# A nanobody against a GrpB family protein

Target, a GrpB family protein: MGSKAVEVMPYDESWRQDFEEICCELKTALGKLALRIEHVGSTSVKGLSAKPVIDIDVVIKDYTVFDEVITALENRGYYYEGDLGIPEREAFGYVGREHLMKHHLYVCPENSRELKRHLLFRDHLRSHPEDAAEYSRIKEEGAALYPEDMDSYIKHKSPFIEKIYKEIGI

Starting nanobody, numbered sequentially along the chain: QVQLQESGGGLVQAGGSLRLSCAASGTLVEILNVGWYRQAPGKERELVAGISFRGITYYADSVKSRFTISRDNAKNTVYLQMNSLKPEDTAVYYCAAALRGESGAAYWGQGTQVTVSS

The two are predicted to dock like this:
């Protein structure tokens, strides 16, 4: 068993500034290659309990610029890791970068289905505080029930996520 | 889980060389991204070199051309060759690693002291 504890904390207002700091560095590295840089995932929703990790989708035109994107990010100490089994969501890892909050970096072409899913889920929760509150409760419950069991924690959350996907048509 | 063990630190005169080793054991160690950090007294810890599971390397400007990071996948070991050492390189050196798909350092070694005397 790894040492991965389930980590959930109340929404932290500083996460907005943390995202902006990461975004600034990414804009410097990518310039016009990045059409947009989106804060996604639970830390992008005010009031939502979350693992303290900033999830980021960099939006690019399409794969014609992707080799340049890889080069620009690798020159800043990120590593291309492939899509990790999720089409049109390209993952970049790193080791350290302790001047920035922990983040997951993804690159998606503008027409990516995964990008659309991330944005629709985020936008739904931002505009439906009752769903965000219920999701917080479910996460906190799962973390209490399964504090050392990431698989069971993920399974605990899945029905809610699927319910929201159905409600928003994705 | 992943465990990291550093070795190879010590005392060396300015202009000399040392080779640090970071041996990884545990599950999925072949897909680790590995970085070497250093922390001098009174300073914040800084990333000096990194190597991805595919072998892509990164170097801080302060060590570029003097340090070389490499990996031996048969031994699950990452090396930091440090040449032309300066007193400013004196620090505790830490190996840090993350699994592919899990960004940031998730595993840390205990650290090994490097002291460069003038």
């Amino acid at each position: 068993m790894g040492s991965k504890a389930v980590e959930v904390m109340p929404y932290d207002e500083s996460w907005r500034q943390d995202f902006e700091e990461i975004c600034c560095e990414l804009k410097t590295a990518l310039g016009k290659l990045a059409l947009r840089i989106e804060h996604v995932g639970s830390t992008s929703v005010k009031g939502l309990s979350a693992k303290p990790v900033i999830d980021i989708d960099v939006v690019i035109k399409d794969y014609t610029v992707f080799d340049e994107v890889i080069t620009a990010l690798e020159n800043r100490g990120y590593y291309y890791e492939g899509d990790l089994g999720i089409p049109e969501r390209e993952a970049f890892g790193y080791v350290g970068r302790e001047h920035l909050m922990k983040h997951h970096l993804y690159v998606c072409p503008e027409n990516s289905r995964e990008l659309k899913r991330h944005l629709l889920f985020r936008d739904h929760l931002r505009s439906h505080p009752e769903d965000a509150a219920e999701y917080s409760r479910i996460k906190e419950e799962g973390a209490a029930l399964y504090p050392e069991d990431m698989d069971s924690y993920i399974k605990h959350k899945s029905p809610f996520i699927e319910k929201i996907y159905k409600e928003i048509g994705i | 889980q992943v465990q990291l063990q550093e070795s190879g630190g010590g005392l060396v005169q300015a202009g000399g060389s040392l080779r640090l080793s970071c041996a990884a054991s545990g599950t999925l160690v072949e897909i680790l991204n590995v970085g070497w950090y250093r922390q001098a007294p009174g300073k914040e810890r800084e990333l000096v070199a990194g190597i991805s599971f595919r072998g892509i390397t990164y170097y801080a400007d302060s060590v570029k051309s003097r340090f070389t990071i490499s990996r031996d996948n048969a031994k699950n070991t990452v090396y930091l060759q440090m040449n032309s050492l300066k007193p400013e390189d004196t620090a505790v050196y830490y190996c840090a690693a993350a699994l592919r798909g899990e960004s940031g350092a998730a595993y840390w070694g205990q650290g090994t002291q490097v002291t460069v005397s003038s």

All structures and binding effects here are computed, not measured.

## The three CDRs

Q: The starting binder has no reliable pose, so its contacts are unknown. What does Val34Met + Tyr58Phe + Arg100Pro + Gly104Asp, spanning all three CDRs, do?

A: Predicted binding is weaker. The pose stays uncertain, and the starting design remains the parent.

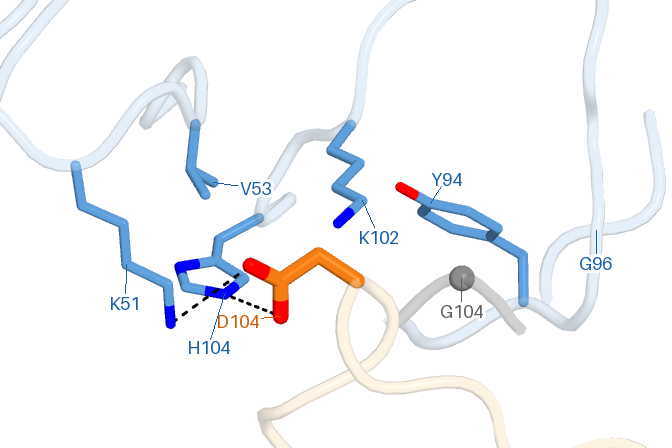
Gly104Asp with target Tyr94, Lys102 and His104; close-ups show old side chains gray, new ones orange and target residues blue. Each close-up shows one of several predicted models, with close polar atoms joined by dashes; a bond that most other predictions lack is treated as absent in the text.

Q: What about Arg54Asp in CDR2 + Glu102Ser in CDR3?

A: This mutant underperforms in silico. It adds negative charge in one loop and removes it from another, without settling into a pose.

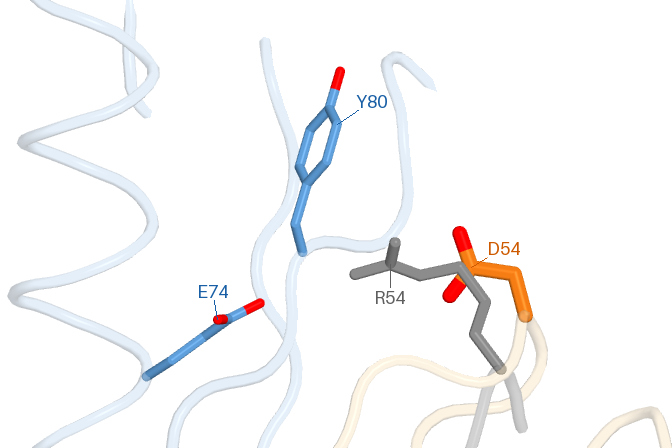
Arg54Asp with target Glu74 and Tyr80.

Q: How does Arg54Met + Ile56Met + Leu99Asn + Arg100Asn, which neutralizes arginines in CDR2 and CDR3, fare?

A: It is a predicted loss, with no dependable contacts to explain it.

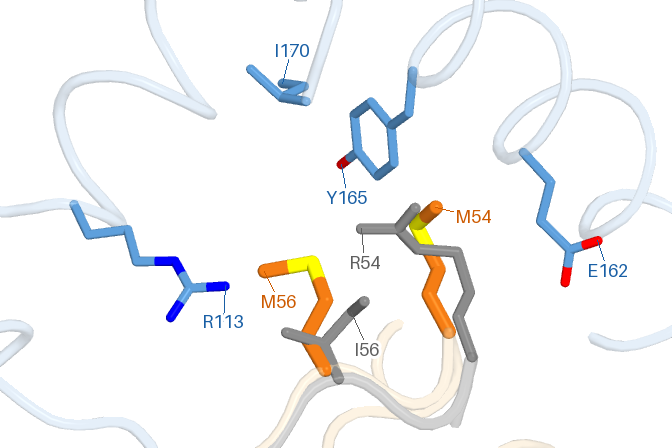
Arg54Met + Ile56Met with target Arg113, Glu162 and Tyr165, the old binder overlaid on the new pose.

Q: And Asn33Met in CDR1 + Phe53Arg in CDR2?

A: The mutant is expected to be a weaker binder. Its placement is too uncertain to suggest why.

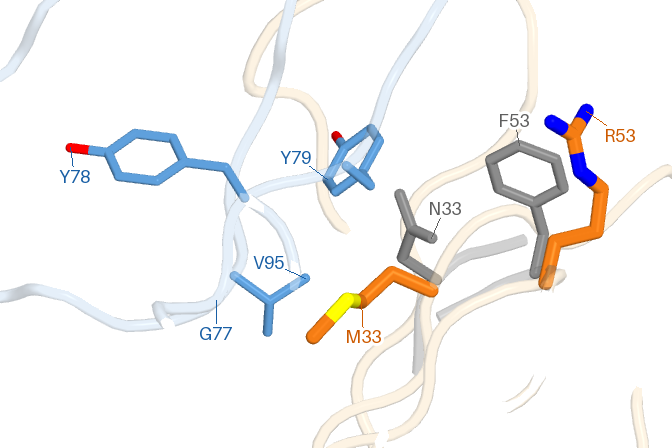
Asn33Met + Phe53Arg with target Tyr78, Tyr79 and Val95, the old binder overlaid on the new pose.

Q: Gly35Met + Ser52Ile + Ile56Val + Gly101Tyr mostly adds bulk across the CDRs. What follows?

A: The set is predicted to diminish binding, and the pose remains unresolved. None of the substitutions so far is kept.

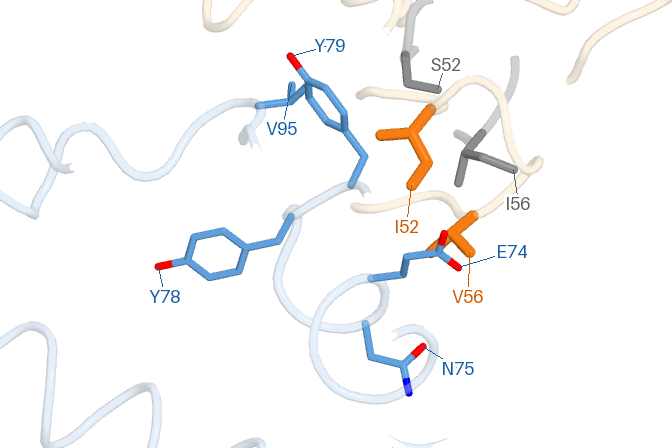
Ser52Ile + Ile56Val with target Glu74, Asn75 and Tyr79.

## CDR3 and CDR1

Q: What does Tyr107Asp, at the end of CDR3, do alone?

A: Predicted binding is stronger, and this mutant becomes the parent. Asp107 makes no lasting target contact, so the effect may be indirect, perhaps through loop shape or charge.

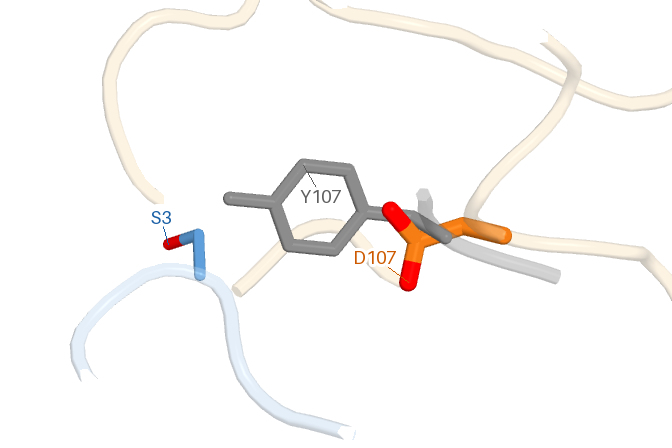
Tyr107Asp with target Ser3.

Q: In CDR3, Arg100 lies against target Glu81 and Leu84 and hydrogen-bonds to the Glu81 backbone, while Ala106 has no regular partner. What comes of Arg100Val + Ala106Ser?

A: The pair outperforms in silico and is carried forward. Val100 keeps only the packing against Glu81, and Ser106 has no regular partner yet. A compact, branched valine might steady the loop, but the contacts do not explain the gain.

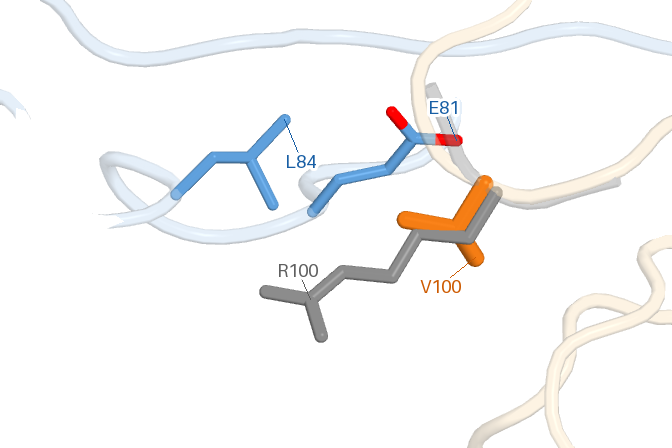
Arg100Val with target Glu81 and Leu84.

Q: Val29 in CDR1 makes no consistent target contact. How does Val29Phe compare?

A: Predicted binding is essentially unchanged, so the parent stays. The ring finds no partner either, although elsewhere binder Glu102 loses its salt bridge to target Lys4.

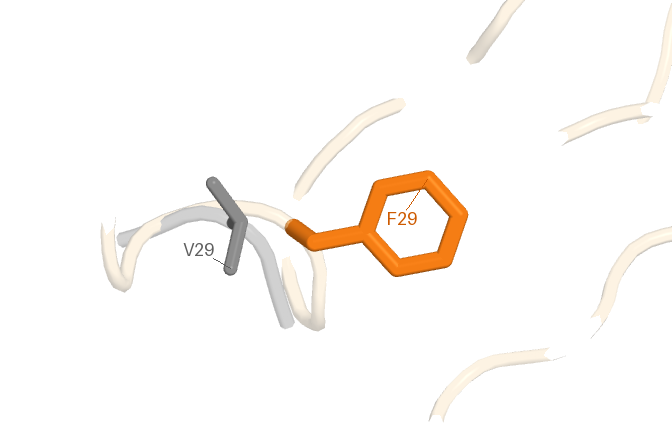
Val29Phe, with no target residue near enough to draw.

## CDR2 and the middle of CDR3

Q: In CDR2, Ile56 rests on target Glu74 and Tyr79, and Tyr58 on target Gly77. In CDR3, the Ser103 backbone hydrogen-bonds to target Lys102, while Gly104 grazes target Tyr94 and Lys102. What does Ile56Arg + Tyr58Asn + Ser103Pro + Gly104Asp do?

A: It brings a predicted gain and makes a new parent. Arg56 forms a salt bridge with Glu74 on the target helix, and Asn58 hydrogen-bonds to Tyr79. Pro103 nestles against target Gly93, Tyr94 and His104, and Asp104 lies along Lys102.

Charge pairing and a rigid proline beside aromatic rings are both plausible reasons, but no substitution is isolated. Gly104Asp also appeared in the first mutant, so it does not guarantee a gain.

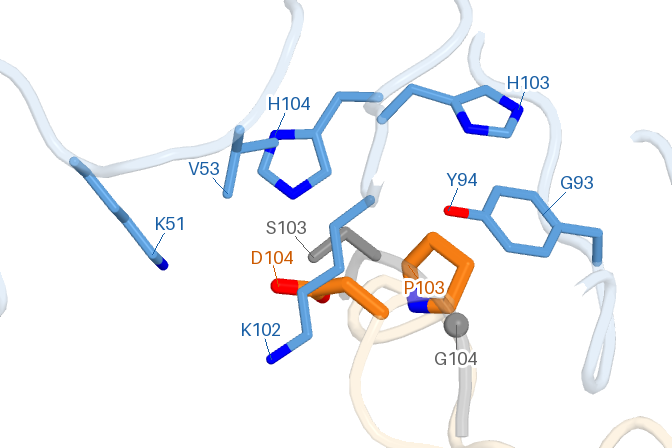
Ser103Pro + Gly104Asp with target Tyr94, Lys102 and His104.

Q: In CDR2, Ile51 brushes target Tyr79, and Phe53 leans on target Glu81. How does Ile51Leu + Phe53Arg fare?

A: Predicted binding is much weaker, and the pair is dropped. Leu51 still brushes Tyr79, but Arg53 only skims Glu81 and forms no salt bridge. Binder Tyr37, Arg54 and Asn58 lose hydrogen bonds to target Arg97, Tyr80 and Tyr79, respectively, while Arg56 gains contact with target Ile70 and Asn58 with target Glu74. Losing the ring's flat surface may shift the interface, though Leu51 could contribute.

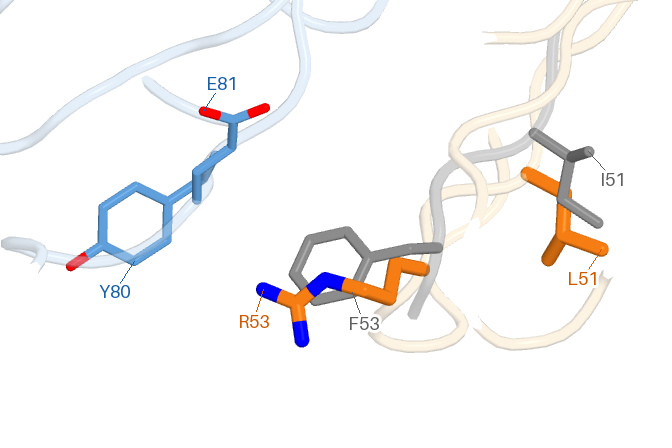
Ile51Leu + Phe53Arg with target Tyr80 and Glu81.

## Around target Tyr79 and Tyr94

Q: Gly50 in CDR2 lightly touches target Tyr79, and Pro103 sits against target Gly93, Tyr94 and His104. What happens with Gly50Phe + Pro103Gly?

A: The predicted loss is large, and no reliable pose survives. Phenylalanine may crowd the interface, glycine may loosen CDR3, or both. The parent stays.

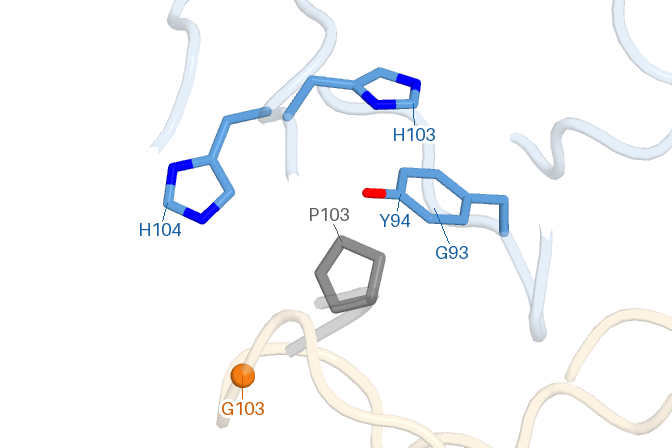
Pro103Gly with target Tyr94 and His104, the mutant overlaid on the parent's pose.

Q: Gly35, at the end of CDR1, just reaches target Val95. What does Gly35Leu do?

A: It is predicted to diminish binding sharply and is discarded. The pose becomes uncertain, probably because a close approach here leaves no room for a large side chain. The earlier mutant containing Gly35Met fits this reading.

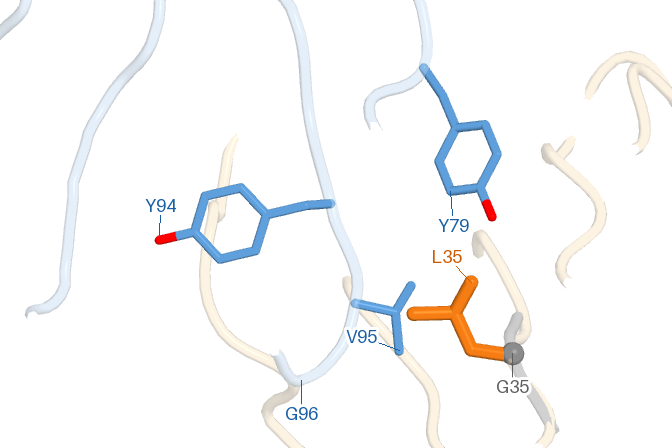
Gly35Leu with target Tyr79 and Val95, the mutant overlaid on the parent's pose.

Q: Pro103 has those same neighbors, and in this parent Ser106 hydrogen-bonds to the backbone of target Gly96. What about Pro103Leu + Ser106Asp?

A: This mutant is expected to be a far weaker binder and is set aside, with no dependable pose. Leucine lacks proline's backbone constraint and aspartate lacks serine's hydroxyl donor, so either could be responsible.

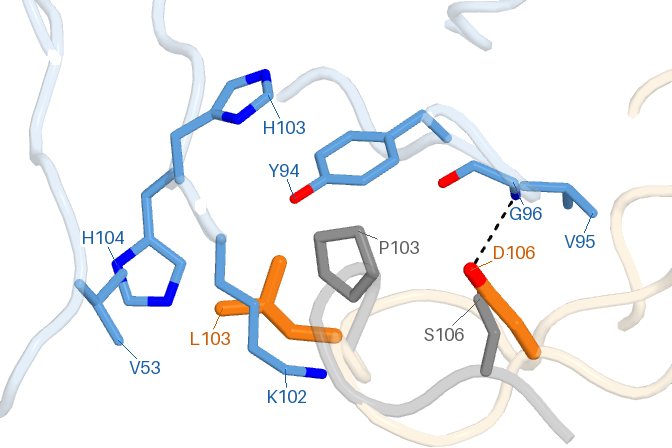
Pro103Leu + Ser106Asp with target Tyr94, Gly96 and His104.

Q: In CDR2, Gly50 and Ser52 border target Tyr79, and Arg54 hydrogen-bonds to the target Tyr80 backbone. Pro103 still meets target Tyr94. How does Gly50Val + Ser52Thr + Arg54Val + Pro103Asp compare?

A: It underperforms badly in silico and is not kept. Its pose is unresolved. Branched side chains may crowd Tyr79, valine cannot replace arginine's side-chain hydrogen bonding, and aspartate puts charge into a packing site.

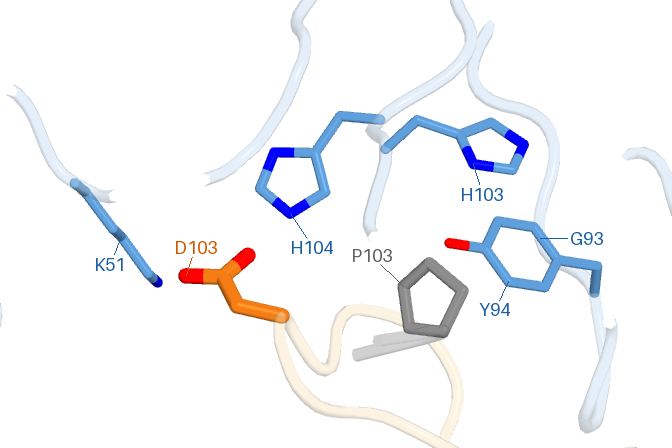
Pro103Asp with target Tyr94 and His104, the mutant overlaid on the parent's pose.

## CDR1 and the loops near target Glu81 and Glu98

Q: In CDR1, Leu28 has no stable target contact, and Val34 grazes target Tyr79 and Val95. What does Leu28Thr + Val34Met do?

A: The pair is predicted to boost binding and joins the parent. Contacts at both positions stay the same, and the changes appear elsewhere. Binder Leu47 meets target Asn75, and Arg56 adds packing against target Ile70 and a salt bridge to target Asp67. Binder Tyr37 loses its hydrogen bond to target Arg97, and Asn58 leaves Tyr79. The substitutions may act indirectly, by reseating the binder against the helix.

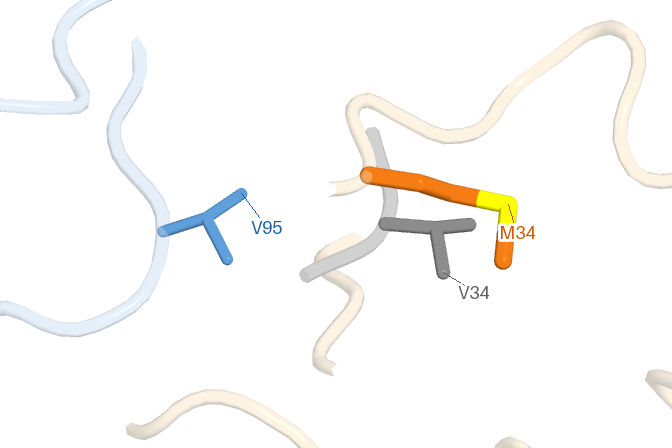
Val34Met with target Val95.

Q: Phe53 rests on target Glu81, whose backbone now accepts a hydrogen bond from Arg54. In CDR3, Glu102 brushes target Lys4, and Ser106 hydrogen-bonds to target Gly96 and Glu98. What comes of Phe53Val + Arg54Asn + Glu102Ser + Ser106Asp?

A: Predicted binding is far weaker, so the parent stays. Val53 and Ser102 lose touch with the target, and Asn54 bonds to the target Tyr80 backbone instead. Asp106 keeps Gly96 but loses Glu98, possibly through repulsion between like charges. Binder Leu47 and Arg56 give up their newly gained helix contacts. A new salt bridge from binder Asp104 to target Lys51 apparently cannot compensate.

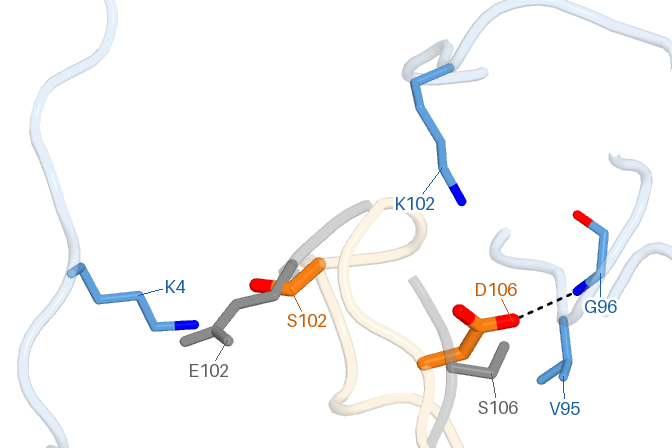
Glu102Ser + Ser106Asp with target Lys4 and Gly96, the old binder overlaid on the new pose.

## The whole interface

The best design carries Leu28Thr + Val34Met + Ile56Arg + Tyr58Asn + Arg100Val + Ser103Pro + Gly104Asp + Ala106Ser + Tyr107Asp. It is predicted to bind far more strongly than the start, with a confidently modelled interface.

Its sequence: QVQLQESGGGLVQAGGSLRLSCAASGTTVEILNMGWYRQAPGKERELVAGISFRGRTNYADSVKSRFTISRDNAKNTVYLQMNSLKPEDTAVYYCAAALVGEPDASDWGQGTQVTVSS

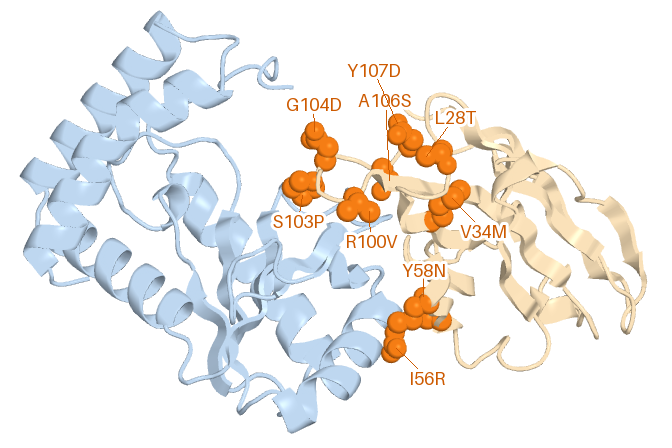
The final complex, target pale blue and binder pale orange, with side chains that differ from the start as orange spheres.

Most substitutions came in groups, so preferences at single positions are tentative. At the target helix, the predictions favor a long, positive Arg56 that pairs with Asp67 and Glu74 and hydrogen-bonds to Thr71. Beside it, polar Asn58 bonds to the Glu74 backbone, and framework Leu47 rests on Asn75.

Along the target strand, they favor small Ser52 and polar Asn33 against Tyr79. Target Glu81 takes packing from aromatic Phe53 and compact Val100, and hydrogen bonds from Asn33, Arg54 and the Gly101 backbone.

Against target Tyr94, Lys102 and His104, they favor rigid Pro103. The target loop from Val95 to Glu98 suits neutral hydrogen-bond donors: binder Tyr37, Ser106 and Trp108. Asp107 is also favored, though it has no evident partner.

The clearest thing to avoid is bulk at binder Gly35. The predictions also lean against enlarging Gly50, replacing Phe53 or Pro103, and placing an acid at binder position 106, next to target Glu98.